# Side-chain changes at a nanobody interface with a SWIM-type domain

The target, a SWIM-type domain-containing protein from an unclassified Nocardioides, possibly one domain of the full protein: MKVQIRRVSKTTRRHKADGKGSTLDKAFVQGFVDGYSVICRAGKGWDCSCLDDECEHPDAIADLLHPEMLAELEDVAE

The starting binder, a 118-residue nanobody numbered sequentially along its chain: QVQLVEYGGGSVQAGGYLRLSCVASGSIFSELILGWYRQAPGKERELVASIMTDGSIYYADSVKGRFTISRDNAKNTVYLQMNSLKPEDTAVYYCAAKESGRYGERYWGQGTQVTVSS

A model of the two together, with the target as the first chain:
Amino acid sequence: MKVQIRRVSKTTRRHKADGKGSTLDKAFVQGFVDGYSVICRAGKGWDCSCLDDECEHPDAIADLLHPEMLAELEDVAE
Amino acid sequence: QVQLVEYGGGSVQAGGYLRLSCVASGSIFSELILGWYRQAPGKERELVASIMTDGSIYYADSVKGRFTISRDNAKNTVYLQMNSLKPEDTAVYYCAAKESGRYGERYWGQGTQVTVSS
């Protein structure tokens, strides 16, 4: 099994240029497992390009992540 | 419920090309993971290509460099451009969609026949 992480982004609050309000960019990860793309967005959960029901490719990516990062990705209560 | 309807199948000689399309309805299209499977007689259905909600793409090794998957969210349509067709590509091609999320439900179209003669 070949596992690679391509991108990891933490949740970031971005303030609007007019000084009124902000945008919340939620945590995100993208990686590859045996050529399949695996992504996770906080609030959306894990997706894999293999299209298989109950695939375990997300677990391989999650195992490589720092626990604090994984907690951000799996926090759906925002 | 998601409904999927395939178009563009047919017969072509080896070396030719076809473009398949699949129109989806009944869900938010931009939140669907989309793909094409094929099944030849006596064989198991196999994933040929898929495209994720962020545009990430997968191709089976047997079609890399010859097939191109794309999606048009404004038209609720996923495409498969098939170039340099071989007799081994002969199969029923099925559009598939999966709702985002690890356990999202998967839906199938009825399939469209592609026949490549030598």
């Amino acid at each position: 099994m070949k596992v690679q992480i391509r991108r990891v982004s933490k949740t970031t609050r971005r303030h609007k240029a007019d000084g009124k309000g902000s945008t919340l960019d939620k945590a995100f990860v993208q990686g590859f497992v045996d050529g399949y793309s695996v992504i996770c967005r906080a609030g959306k959960g894990w997706d894999c390009s293999c299209l298989d029901d109950e695939c375990e490719h997300p677990d391989a990516i999650a195992d490589l992540l720092h626990p604090e990062m994984l907690a951000e990705l799996e926090d759906v209560a925002e | 419920q998601v409904q999927l309807v395939e178009y563009g199948g047919g017969s072509v000689q080896a070396g030719g090309y076809l473009r398949l399309s699949c129109v989806a309805s009944g869900s938010i299209f931009s939140e669907l993971i989309l793909g094409w499977y094929r099944q030849a007689p006596g064989k198991e259905r196999e994933l040929v290509a898929s495209i994720m909600t962020d545009g990430s793409i997968y191709y089976a090794d047997s079609v890399k460099g010859r097939f191109t998957i794309s999606r048009d969210n404004a038209k609720n349509t996923v495409y498969l451009q098939m170039n340099s067709l071989k007799p081994e590509d002969t199969a029923v091609y099925y559009c598939a969609a999966k709702e985002s999320g690890r356990y999202g439900e998967r839906y199938w179209g009825q399939g469209t026949q592609v026949t490549v003669s030598s």

The site comprised target strand residues, including Q30, S37, I39 and D47, and the loop from S49 to E54. The binder's CDR2 lay across the strands, its CDR3 reached W46, D47 and the loop, and its I33, Y37 and L47 met target L51 or C50. Nothing was measured in the laboratory: structures and effects alike were computed predictions. Each step altered the best design so far, called the reference, and was compared with it.

## The CDR2 and CDR3 contacts

Step 1 combined M to T at position 52, G to R at 101 and R to N at 106, for a large predicted loss. Binder M52 had rested against target S37, I39 and D47 through S49, the G101 backbone had hydrogen-bonded to D47, and R106 had held the target loop. The variant could not be placed reliably, and no single change could be blamed.

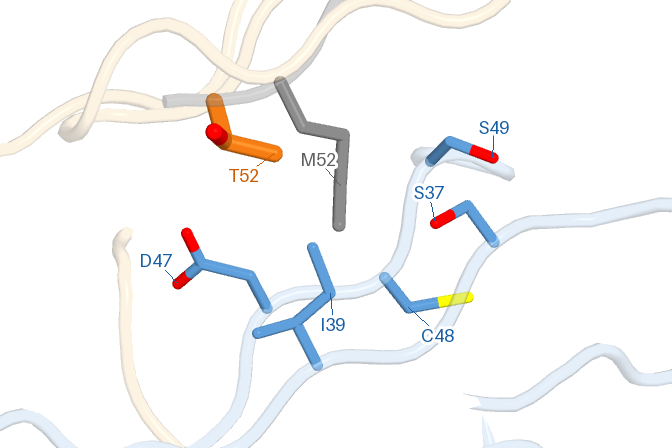
M to T at binder position 52 near target S37, I39 and D47 to S49, with the old side chain gray, the new orange and target residues blue. In every panel, a dashed line is a polar contact in that particular model; the discussion ignores those that don't recur across predictions.

In step 2, R to T at position 106 made the modelled interface deteriorate. Arginine had formed a salt bridge with target D53 and a hydrogen bond to the L51 backbone. Threonine only grazed L51, presumably lacking the reach and charge for those interactions.

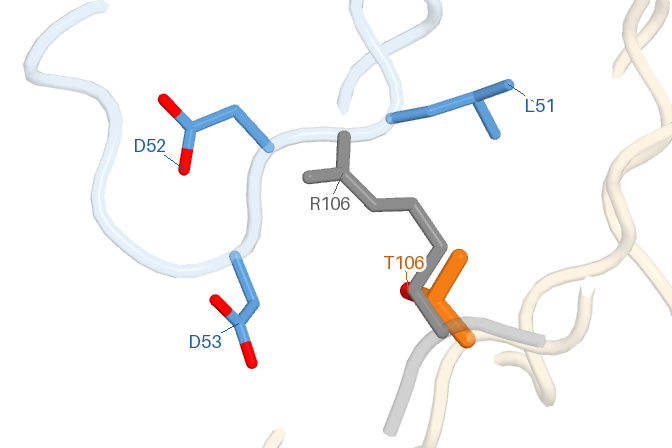
R to T at binder position 106, beside target L51, D52 and D53.

Step 3 paired M to Y at position 52 with K to M at 98, and the modelled interface deteriorated sharply. No dependable pose emerged. A rigid ring may fit poorly where methionine lay across the strands, but binder K98, which had leaned on target L51, changed too.

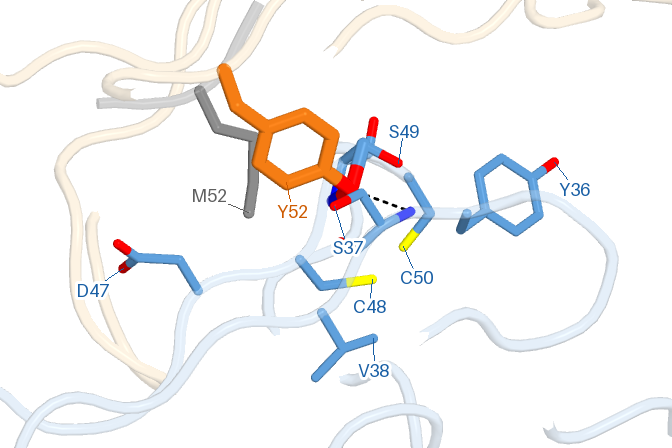
M to Y at binder position 52, with target Y36 to V38 and D47 to C50.

R to W at position 106, in step 4, brought a predicted loss. The binder's placement became uncertain, suggesting that bulk could not substitute for arginine's polar contacts with target L51 and D53.

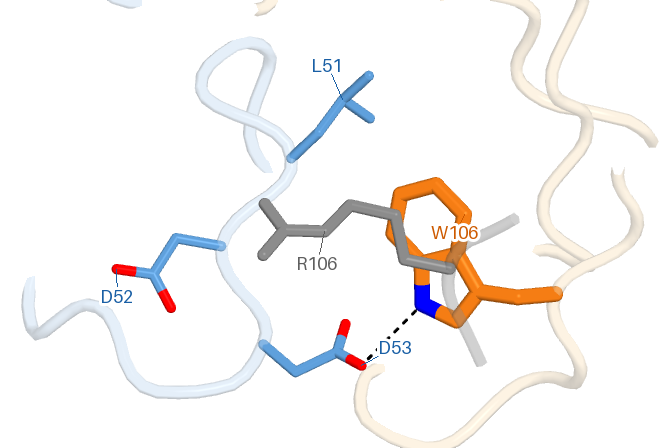
R to W at binder position 106, near target L51, D52 and D53.

Step 5 made S to D at position 50, D to S at 54 and G to T at 104, with a large predicted loss. Binder S50 had hydrogen-bonded to the target's S49 backbone and touched L51, D54 had met I39, and G104 had brushed D53. A carboxylate might be costly in the close quarters around position 50, although no trustworthy pose was available to show this.

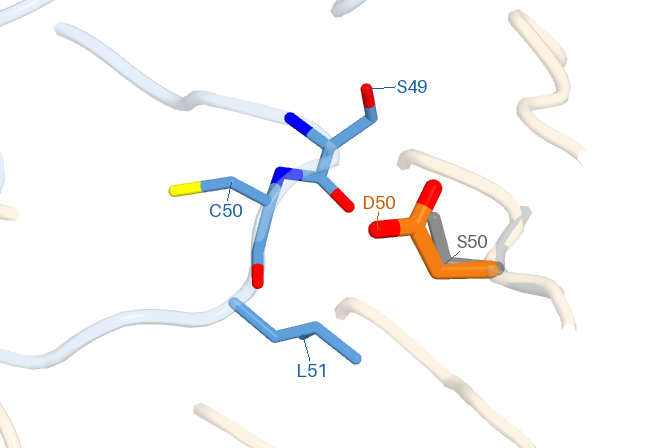
S to D at binder position 50, overlaid on the earlier pose beside target S49, C50 and L51.

## The target's L51 loop and neighbouring strand

With K to D at position 98 and R to L at 106, step 6 produced a large predicted loss. Both original side chains had contacted target L51, and the variant found no settled placement. Removing positive charges and adding a negative one plausibly suited this acidic loop poorly.

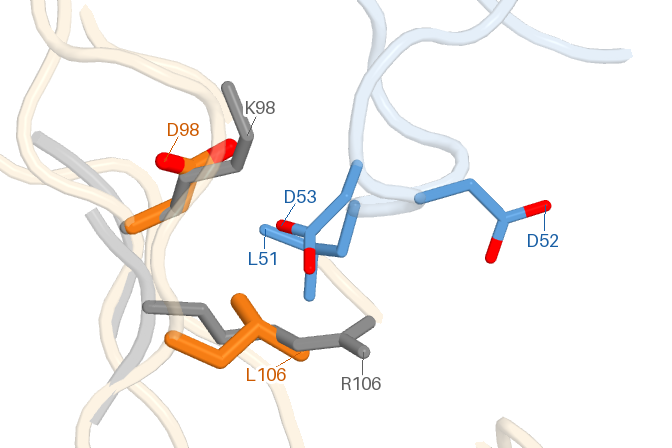
K to D at binder position 98 and R to L at 106, overlaid on the earlier pose near target L51 to D53.

Step 7 introduced L to P at position 34 and G to D at 101; the modelled interface deteriorated greatly. Binder L34 had only skimmed target L51, whereas G101 had bonded to D47. The pose was unresolved. Proline could have distorted the binder's strand, or aspartate could have repelled D47.

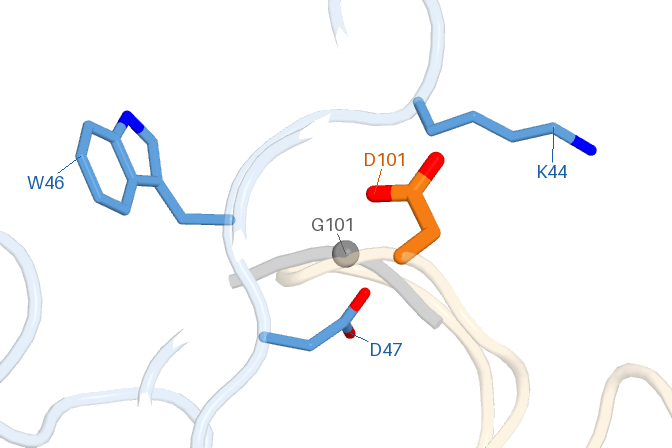
G to D at binder position 101, with target K44, W46 and D47.

A predicted loss followed step 8, which combined E to L at position 31, Y to H at 103 and R to Y at 106. Position 31 made no lasting contact either way. Binder Y103 had rested on target E54, while histidine merely brushed D53. Y106 lay against L51 and D53 and hydrogen-bonded to their backbones, but offered no salt bridge. Binder R102 also lost its bonds to target W46 and D59, so the new contacts apparently failed to compensate.

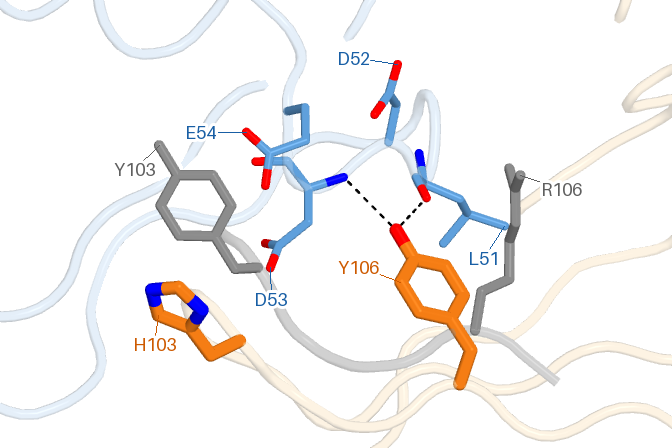
R to Y at binder position 106 and Y to H at 103, beside target L51 to E54.

In step 9, G to R at position 35 and S to G at 50 gave a large predicted loss. Binder G35 had been just within reach of target L51, so arginine may have crowded it, while glycine at 50 removed the hydroxyl available to the S49 backbone. No reliable pose distinguished these explanations.

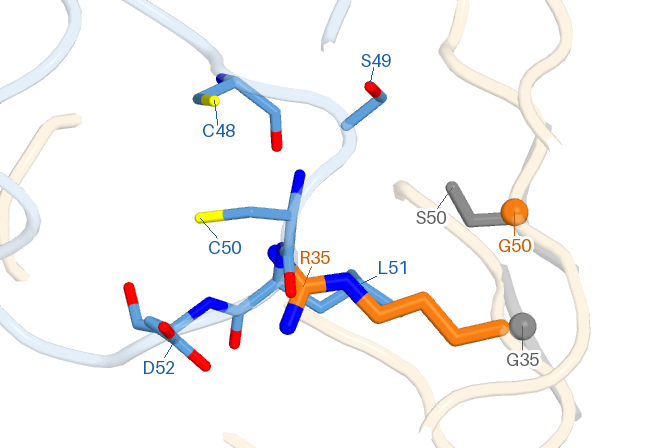
G to R at binder position 35 and S to G at 50, overlaid on the earlier pose near target C48 to D52.

Step 10, R to K at position 102, caused the modelled interface to deteriorate. Arginine had made a backbone hydrogen bond with target W46 and a salt bridge with D59. Lysine could in principle make both, yet the binder's placement became doubtful, a result the contacts did not explain.

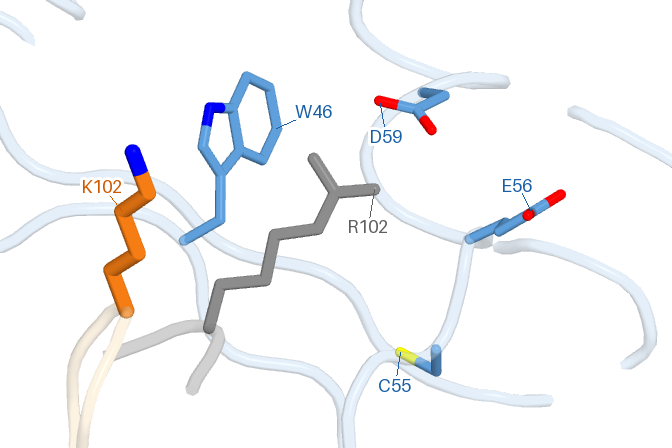
R to K at binder position 102, overlaid on the earlier pose with target W46, C55, E56 and D59.

## The strand face around target S37

Step 11 joined M to L at position 52 with E to P at 99, and the modelled interface improved. Leucine covered the same target residues as methionine, and position 99 remained without steady contact. Elsewhere, binder S50 settled against target S49, and the backbones of I57 and G104 gained hydrogen bonds to target S37 and D53, respectively. Leucine may have fitted more snugly, or proline may have stiffened CDR3. Both were carried into the new reference.

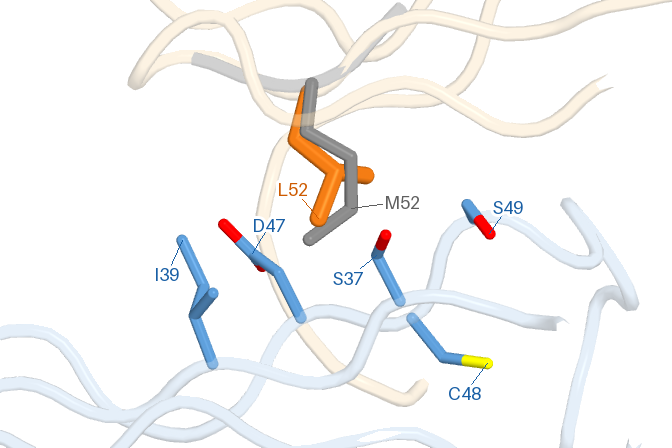
M to L at binder position 52, against target S37, I39 and D47 to S49.

Y to I at position 58 gave a large predicted loss in step 12. Tyrosine had lain against target G35 and Y36, and isoleucine left the pose undetermined. A broad, flat ring probably suited this surface better than a short, branched side chain.

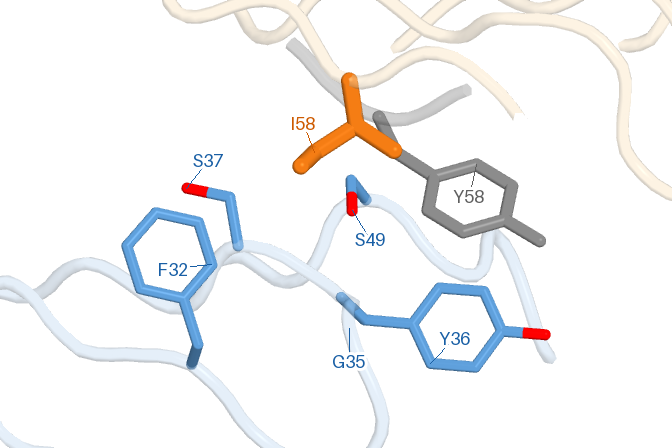
Y to I at binder position 58, with target F32, G35, Y36, S37 and S49.

## CDR3 and the interface margins

Step 13 changed R to A at position 106, for a predicted loss. In this reference, arginine touched target L51 and engaged D53 through a salt bridge and a backbone hydrogen bond. Alanine kept no steady contact, and binder R102 lost a hydrogen bond to the target's C55 backbone. Reach and charge again seemed to matter.

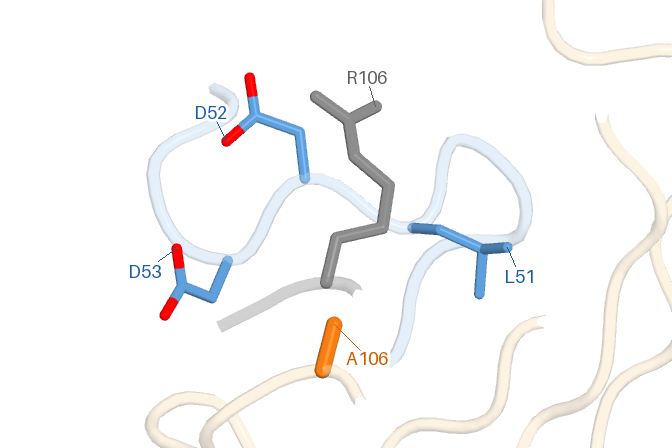
R to A at binder position 106, near target L51, D52 and D53.

Step 14 combined I to T at position 57, R to I at 102 and Y to R at 103, yielding a predicted gain. T57 kept the backbone bond to target S37. I102 gave up arginine's contacts with target W46, C55, P58 and D59, and R103 only skirted D53 and E54, where tyrosine had rested on E54. Binder L52, Y58 and G104 also lost interactions with target D47, G35 and D53, respectively. The contacts did not explain the gain, though moving a positive charge toward the acidic loop may have helped. All three changes entered the reference.

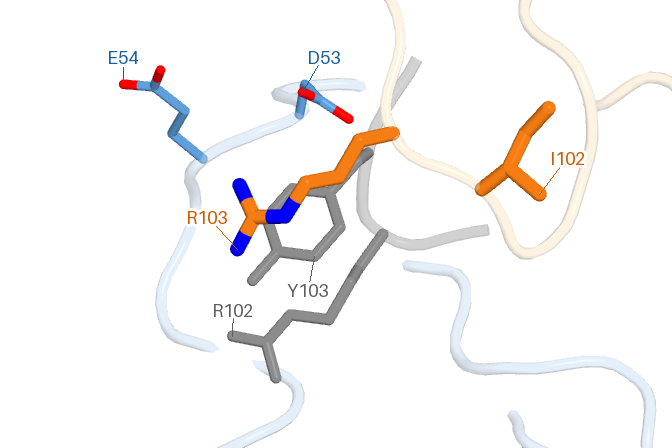
R to I at binder position 102 and Y to R at 103 near target D53 and E54, with the old binder overlaid on the new pose.

The changes in step 15 were S to H at position 56, G to E at 101 and R to I at 106, and the modelled interface deteriorated markedly. H56 touched target Q30 without serine's hydrogen bond, and binder D54 left target I39. E101 retained the backbone bond to D47 but placed like charges close together. I106 contacted L51, as arginine had in this reference. Either the lost bond or the more negative charge could have contributed.

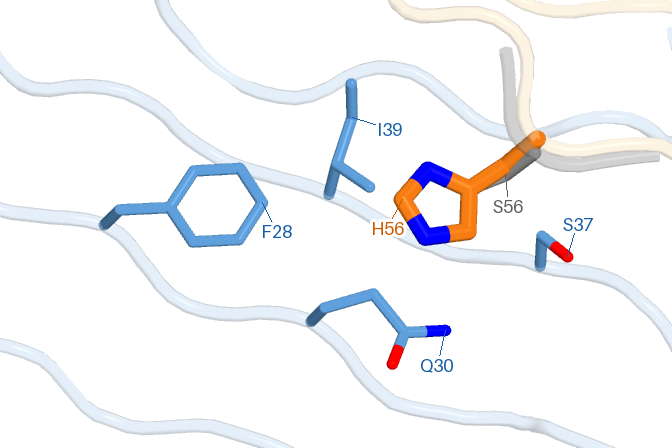
S to H at binder position 56, with target F28, Q30, S37 and I39.

In step 16, L to Y at position 34 produced a predicted gain and was kept. Both side chains had only marginal contact with target L51, so the effect was probably indirect. Binder L52 regained target D47, while K98 stopped lying against D53, although it formed a salt bridge with that residue in the resulting model.

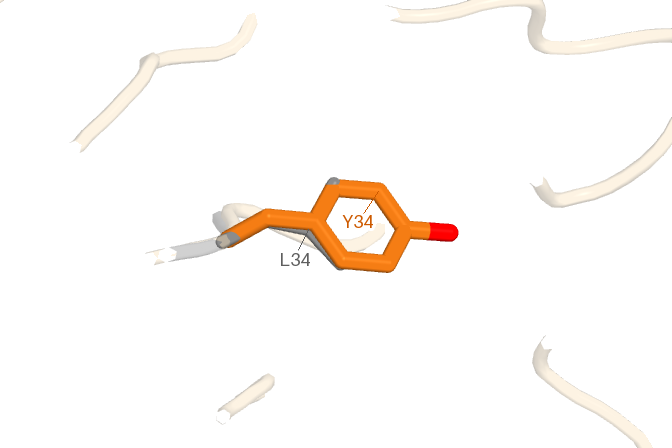
L to Y at binder position 34, with no target residue near enough to be drawn.

## What the predictions favor

The best design carried Y34, L52, T57, P99, I102 and R103. It represented a large predicted gain over the start, with a moderately confident interface.

Its sequence was: QVQLVEYGGGSVQAGGYLRLSCVASGSIFSELIYGWYRQAPGKERELVASILTDGSTYYADSVKGRFTISRDNAKNTVYLQMNSLKPEDTAVYYCAAKPSGIRGERYWGQGTQVTVSS

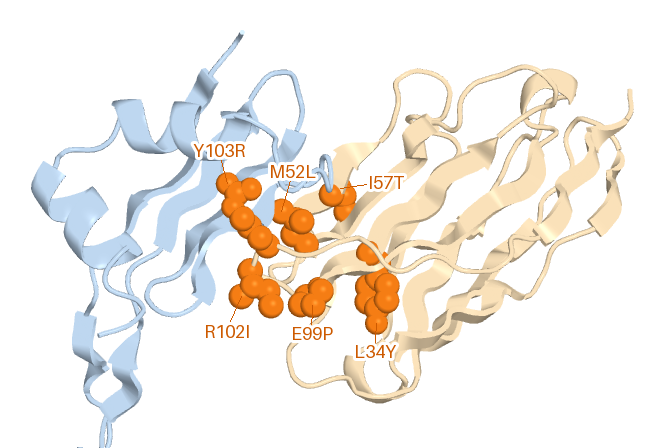
The final complex, with the target pale blue, the binder pale orange and side chains differing from the start as orange spheres.

On the target's strands, the predictions favored a medium-sized nonpolar side chain at binder position 52 and an aromatic ring at 58 against target Y36. Small polar residues at binder positions 50, 56 and 100 supplied hydrogen bonds to target S49, Q30 and D47, supported by backbone bonds from 57, 101 and 104. Binder I33, Y37 and L47 provided nonpolar cover for target L51 and C50, and tyrosine was preferred to leucine at binder position 34.

Near the acidic loop, positive charge appeared useful. Binder K98 paired with target D53, and every variant lacking R106 fared worse, although that arginine was not among the final model's main contacts. Binder R102 proved dispensable when changed together with positions 57 and 103.

The predictions argued most directly against isoleucine at binder position 58 and against threonine, tryptophan or alanine at 106. Charged replacements for G101, aspartate at 50 or 98, arginine at 35 and proline at 34 also looked unfavorable, but each was tested only alongside other changes.